Client: The target is a DUF1877 family protein from Actinomycetes.

Target sequence: MGLQYAYFTAEDDEAAAAAFALGAWPPPTFPTEEIGLTEDVRLDDLADLESLLTGRSAQVITADPRCYAKIVTEFDEDAGVDLCGIMAVTDTFIQALAAADLSTLRKMSHGYYGYDYYVGALRALAAVAQHAVARGHRMYCFWVV

Starting minibinder: MRRKRNRAYASQLMKQIAEAFLKILKKILKKAEKNGGKLSPKDQKTIAKLFDKLDIALDEIMSQ

In silico complex, binder last:
Amino acid sequence: MGLQYAYFTAEDDEAAAAAFALGAWPPPTFPTEEIGLTEDVRLDDLADLESLLTGRSAQVITADPRCYAKIVTEFDEDAGVDLCGIMAVTDTFIQALAAADLSTLRKMSHGYYGYDYYVGALRALAAVAQHAVARGHRMYCFWVV
Amino acid sequence: MRRKRNRAYASQLMKQIAEAFLKILKKILKKAEKNGGKLSPKDQKTIAKLFDKLDIALDEIMSQ
């Protein structure tokens, strides 16, 4: 299998790191927070998607210290050997995603991917963002090879 | 179907994957140092698996 991504919410960076400290995927003890799992929205799409959604340049977005910020890259070696980590999602993207309606998400799918096919994945991502905003949490991406 | 993208940020993901790889490798090599410079058969297999995973990740990132 190739690179896989899961988007989730956590109270803060420490909580996000603790959720995956055991190196298990999917995490058996993850909080009841909604986890958006999508293989269609890649981690490396996020800055460009935020740019499209907000009108801010990708250069401004990538200057944000939370853009692609590393949260965790360690886990218990005895449990398994996977290359994995957790990256932060920018707070500005979380807010913009949470506020986006279906029409906006459809425009994102068409504008970035060229197809409406990705609307479902973008809605799942937006639902994770809405969950984060509702609880005062942040959003994160778990990646694994 | 995903279309090809010119991604300004692909290097950030590659960097973090490489950092994860190096962290695990350093831990394994530190164990070998304590064991007279020898890698166990389990650790040899672990290293081979890590290189396979690195190859898979690089192919996917570079193919976009």

Consultant: Every structure and binding outcome here comes from computation, with no experimental measurement behind it.

Client: In binder helix 1, Y9 rests against target A47, D48, A58, T62 and Y68, Q16 hydrogen-bonds to the target's Y68 backbone, and F21 grazes target L83. What is the expected outcome of Y9M, Q16W and F21H?

Consultant: Probably diminished binding, so the starting design remains our reference, the best so far. No reliable bound structure emerges, and no single mutation can be blamed.

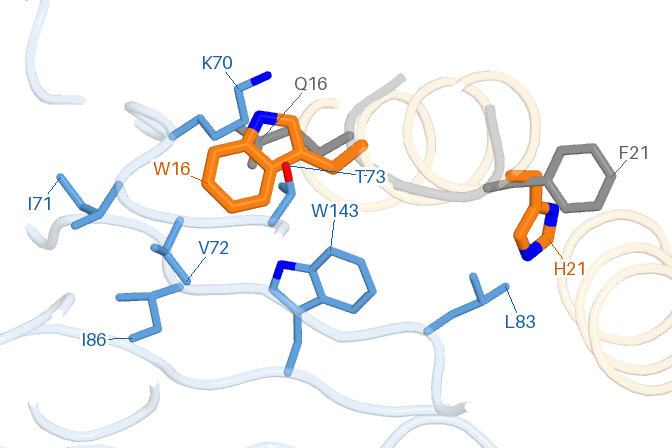
Q16W and F21H overlaid on the reference pose near target K70 and L83, with old side chains gray, new ones orange and target residues blue. Each close-up shows one of several predicted models, with close polar atoms joined by dashes; the description keeps to bonds found in a majority of the models.

Client: Besides that backbone bond, binder Q16 touches target K70 and M87. Will Q16L alone let the binder engage more strongly?

Consultant: No, about as strongly, by prediction. Leucine gives up the bond and lies against target K70 and W143, so nonpolar contact may offset the loss. The reference stays.

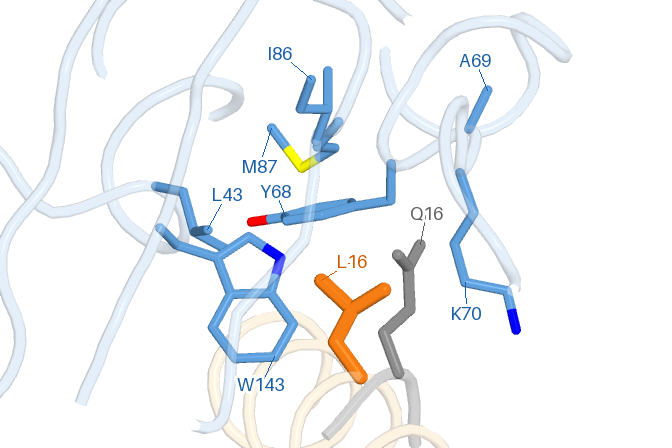
Q16L among target Y68, K70, M87 and W143.

Client: K53, in binder helix 2, forms a salt bridge with target D82, contacts L83 and V145, and hydrogen-bonds to the V145 backbone. Is K53G likely to reinforce the interaction?

Consultant: No, it likely undermines it, and the binder cannot be placed reliably. Glycine offers neither lysine's charge nor its long hydrocarbon stem, and both may matter here.

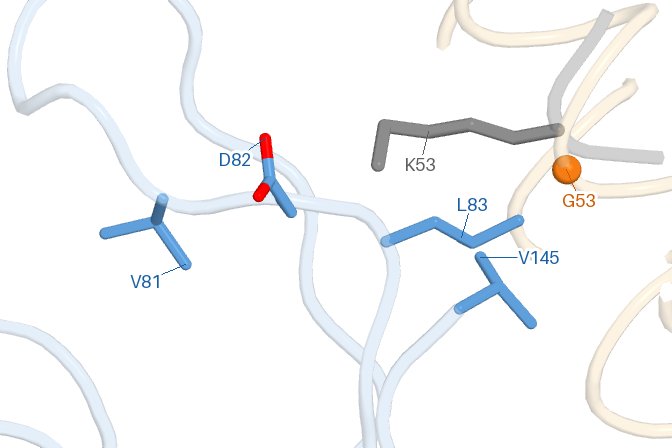
K53G beside target D82, L83 and V145.

Client: Binder Y9 and Q16 both meet target Y68, while E60 in helix 2 touches target G2 and L3 and bonds to the L3 backbone. Predict the effect of Y9L, Q16A and E60D on complex formation.

Consultant: It is predicted to be favoured, making this the reference. Binder L9 retains target A47, T62 and Y68, and A16 touches target K70. Binder D60 keeps the backbone bond and adds a salt bridge to target R42. Elsewhere, binder R5 pairs with target D44, and binder A20 meets target W143. Smaller side chains may let the helices settle better, though the credit cannot be divided.

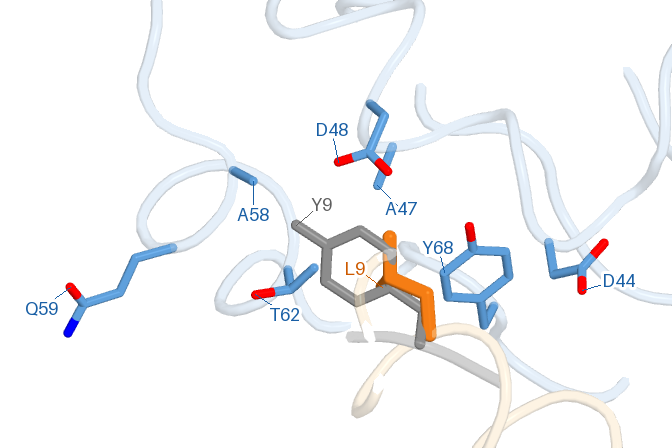
Y9L near target A47, T62 and Y68.

Client: A57 in binder helix 2 sits against target V145. Would A57H bind better or worse than the reference?

Consultant: Far worse, the prediction says, with no dependable pose. The histidine ring probably lacks room where this helix passes the target.

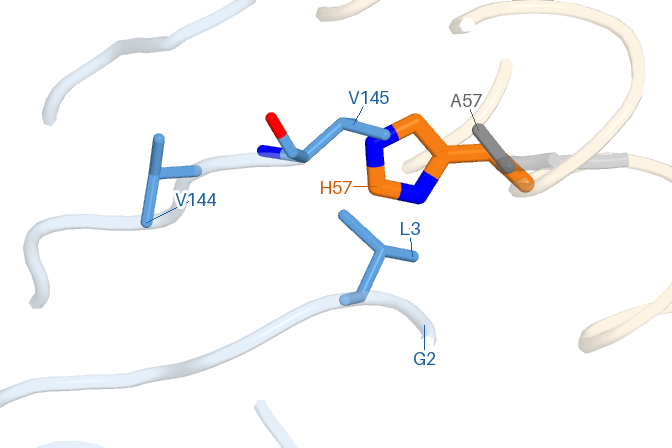
A57H overlaid on the reference pose near target L3 and V145.

Client: R5, in the binder's opening loop, forms salt bridges with target D44 and D45 but lies near the like-charged target R42. What is expected from R5V?

Consultant: Probably unchanged binding, so R5 stays. Valine only brushes target D44. Losing attraction and repulsion together may roughly cancel out.

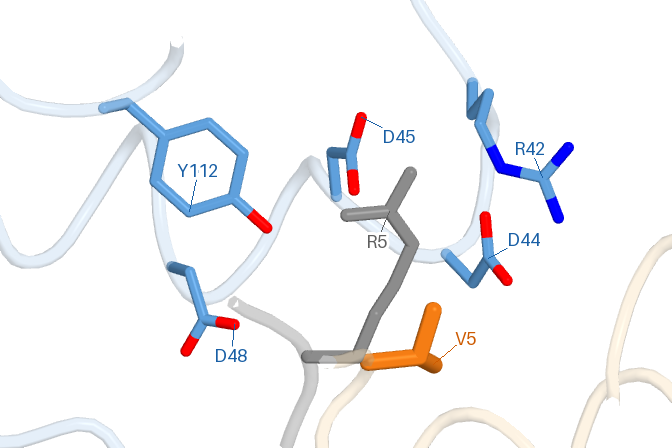
R5V near target R42, D44 and D45.

Client: Returning to binder A57, against target V145, will A57G give stronger engagement?

Consultant: Yes, far stronger in the prediction, and this becomes the reference. Glycine only skims target L3 and V145, and binder A20 loses target W143, so the contacts don't explain the gain. Possibly even a methyl group crowds this spot.

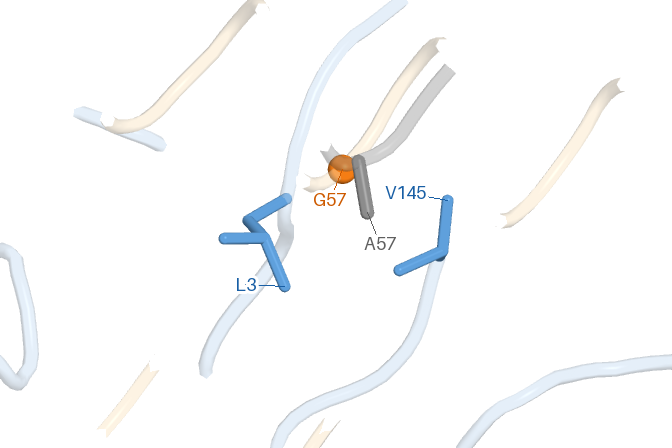
A57G beside target L3 and V145.

Client: Binder K27 in helix 1 grazes target F75, T46 in helix 2 rests on target V81, and G57 skims target L3 and V145. Are K27W, T46F and G57M likely to reinforce the interaction?

Consultant: No, they likely undermine it severely, leaving no trustworthy pose. Crowding at binder position 57 would fit the histidine result, but either new aromatic residue could contribute.

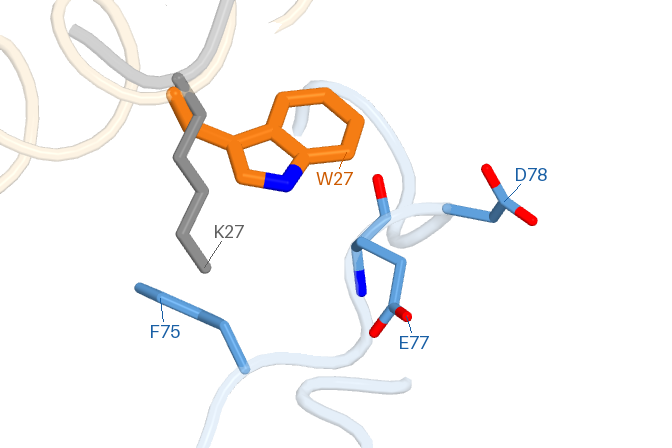
K27W overlaid on the reference pose near target F75 and E77.

Client: I17 in binder helix 1 nestles against target L3 and W143. What does I17R do to complex formation?

Consultant: Formation is predicted to be strongly disfavoured, and no bound arrangement is convincing. Arginine presumably forces a charge into a nonpolar patch that suits isoleucine.

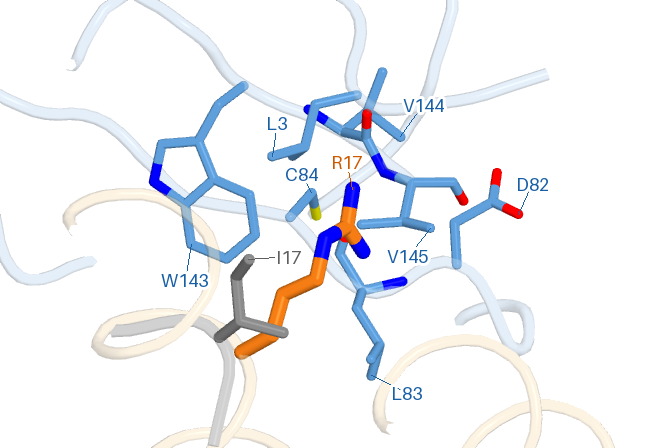
I17R overlaid on the reference pose near target L3 and W143.

Client: I24 in binder helix 1 hardly reaches target D82 and L83. Would I24K bind better or worse?

Consultant: Better, by prediction, and it becomes the reference. Lysine hydrogen-bonds to the backbone of target G80 and D82, while binder A20 gains target L83. Its flexible chain and terminal amine seem suited to this loop's carbonyls, which isoleucine's side chain cannot bond to.

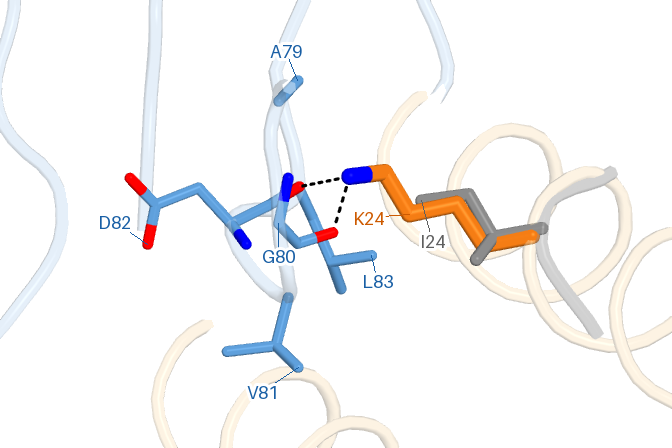
I24K beside target G80, D82 and L83.

Client: I61 in binder helix 2 leans on target L3. What outcome do you expect from I61Q?

Consultant: Probably diminished binding. Glutamine makes only glancing contact with target L3, Y5, R42 and D44. The lost nonpolar packing apparently outweighs a new salt bridge between binder K27 and target E74.

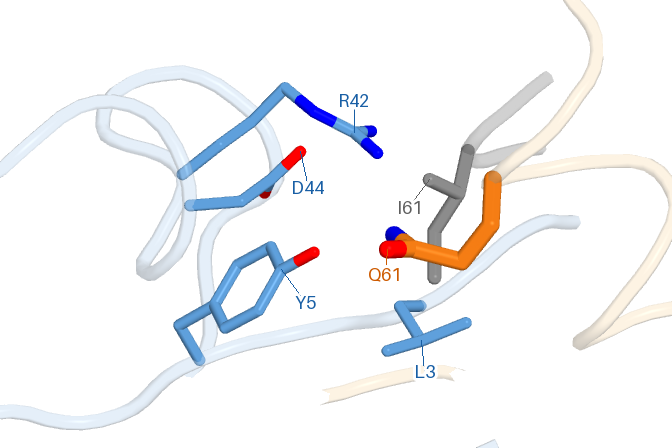
I61Q near target L3, Y5, R42 and D44.

Client: Binder loop residue A8 bonds through its backbone to target D48, T46 contacts target V81, and G57 lies by target L3 and V145. Will A8M, T46I and G57W engage the target more strongly?

Consultant: No, much less strongly, as modelled. M8 grazes target T62, and I46 keeps target V81. W57 presses on target L3, while binder D60 and I61 lose their packing there. Tryptophan may wedge the helix away, although this design doesn't isolate it.

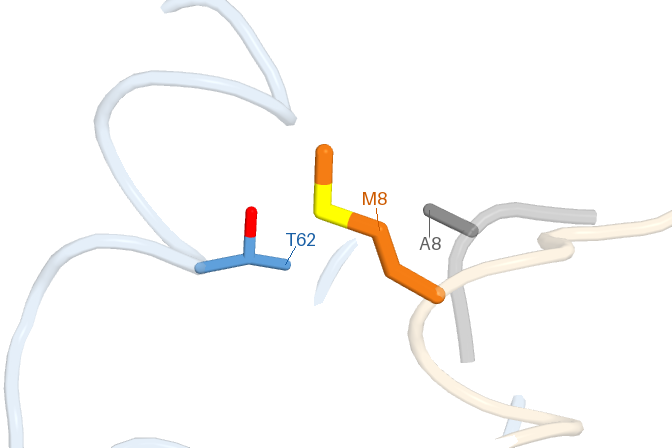
A8M near target T62, with the earlier binder overlaid on the new pose.

Client: Binder K24 bonds to the backbone of target G80 and D82. Is K24Y likely to reinforce the interaction?

Consultant: No, it is likely to be greatly undermined. Tyrosine lies against target F75 instead, the backbone bonds disappear, and binder A20 loses target L83. Aromatic contact seems a poor substitute for the amine's hold on that loop.

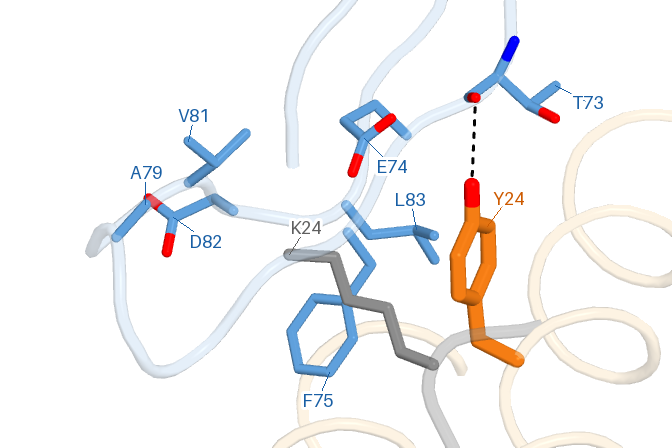
K24Y among target F75, D82 and L83.

Client: In the binder's end loops, R5 now engages target D45 and Y112, R7 pairs with target D44 near R42, and Q64 touches target R42. Predict complex formation with R5K, R7E and Q64N.

Consultant: It is predicted to be disfavoured. K5 pairs with target D44 but sits near the positive R42, E7 finds no steady partner, and N64 scarcely reaches target R42. Reversing a charge beside an acidic patch may hurt, though all three mutations could matter.

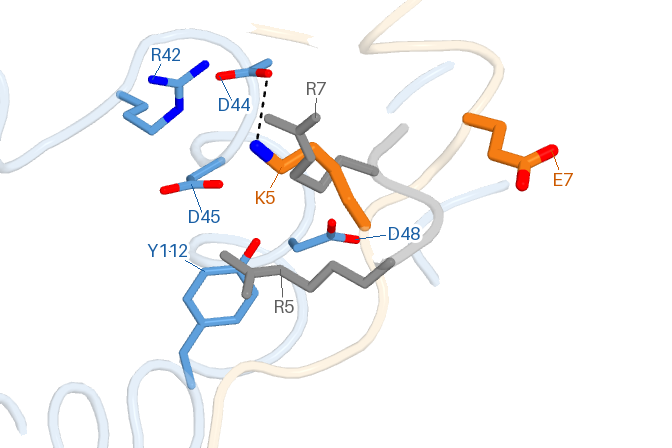
R5K and R7E near target R42, D44 and D45, with the earlier binder overlaid on the new pose.

Client: Binder R7 pairs with target D44, while T46 and K49 in helix 2 both touch target V81. Would a design with R7E, T46S and K49Q bind better or worse?

Consultant: Worse than the reference, by prediction. E7 again has no stable contact, S46 only brushes target V81, and Q49 maintains contact with it. Both R7E designs fall behind, which casts suspicion on the charge reversal without isolating it.

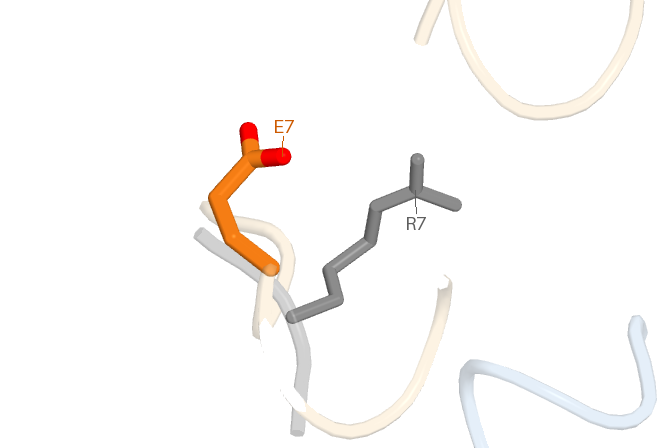
R7E with the earlier binder overlaid on the new pose and no target residue near enough to draw.

Client: Binder L9 contacts target D44, A47 and Y68, K53 pairs with target D82 while lying along V81, L83 and V145, and I61 meets target L3. What is expected from L9A, K53L and I61L?

Consultant: Probably greatly diminished binding, with no reliable structure to inspect. Losing the lysine's salt bridge echoes K53G, but trimming L9 or reshaping I61 could also cost packing.

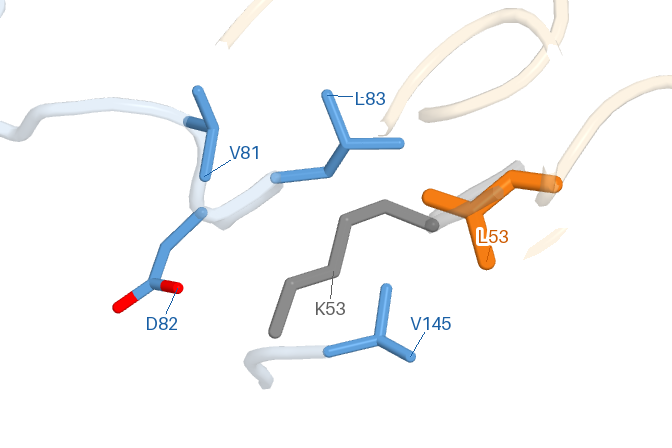
K53L overlaid on the reference pose near target D82, L83 and V145.

Client: L13 in binder helix 1 touches target L43, D44 and W143. Binder D60 engages target G2, L3 and R42, and I61 also meets L3. Will L13Y, D60Y and I61Y strengthen engagement?

Consultant: No, it is predicted to be far weaker, and the binder's placement is uncertain. Three bulky rings may overfill this region, and tyrosine cannot replace the aspartate's salt bridge.

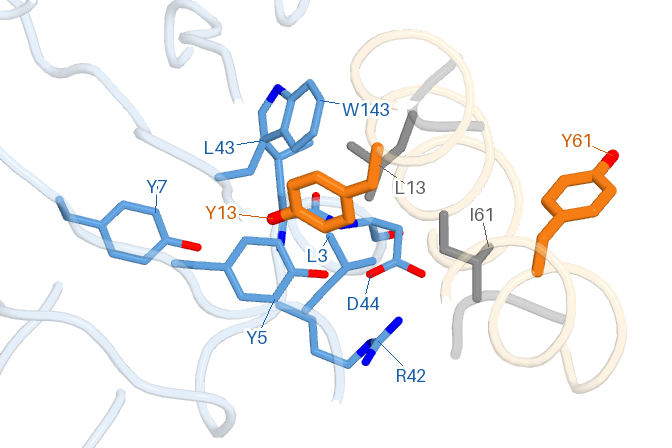
L13Y and I61Y overlaid on the reference pose near target L3, L43 and W143.

Client: Binder K23 in helix 1 bonds to the backbone of target T73, and K24 to that of target G80 and D82. L54 in binder helix 2 grazes target L83. Are K23Y, K24R and L54I likely to reinforce the interaction?

Consultant: No, they likely undermine it badly. Y23 rests on target E74 without the backbone bond, R24 bonds only to target G80, and I54 still hardly reaches target L83. Binder L13 also loses target W143. A looser hold on the loop backbone is a plausible cause, with no single mutation implicated.

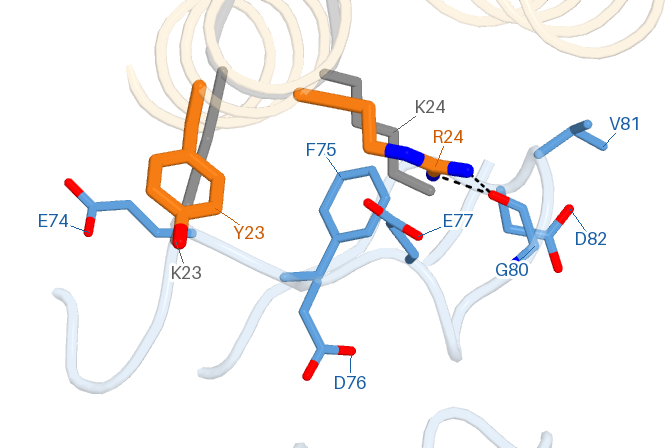
K23Y and K24R near target E74, G80 and D82.

Client: Which design is best overall?

Consultant: The one carrying Y9L, Q16A, I24K, A57G and E60D. It is predicted to bind far better than the start, with a confidently modelled interface.

Its sequence: MRRKRNRALASQLMKAIAEAFLKKLKKILKKAEKNGGKLSPKDQKTIAKLFDKLDIGLDDIMSQ

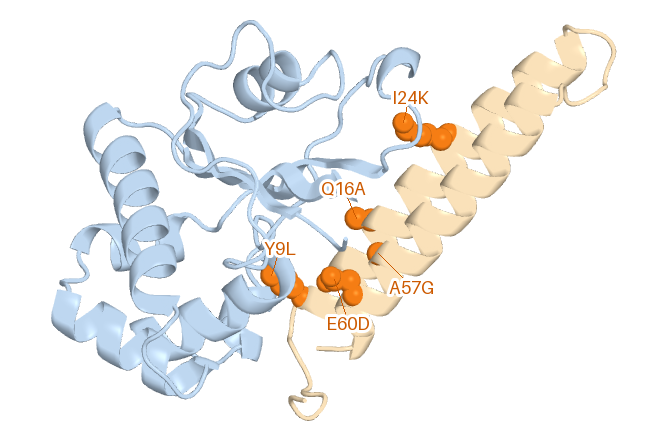
The whole final complex, with the target pale blue, the binder pale orange and side chains that differ from the start as orange spheres.

Client: What does this target want from a binder?

Consultant: The predictions favour medium-sized nonpolar side chains at the centre: binder L13 and I17 on target W143, and I17 and I61 on target L3. Binder L9 and A16 fit alongside, though their benefit appears only together with D60. Position 57 does best as glycine.

Around that centre, they favour binder K24 for the target's G80 and D82 backbone, and K53 for target D82 and its nonpolar neighbours. Binder D60 reaching target R42, K23 reaching target T73 and R7 reaching target D44 also look useful, on evidence from combined mutations. Binder position 5 tolerates valine.

They argue against bulk at binder position 57, charge at 17, a polar replacement at 61, tyrosine at 24, removing the lysine at 53 and, less certainly, an acidic residue at 7.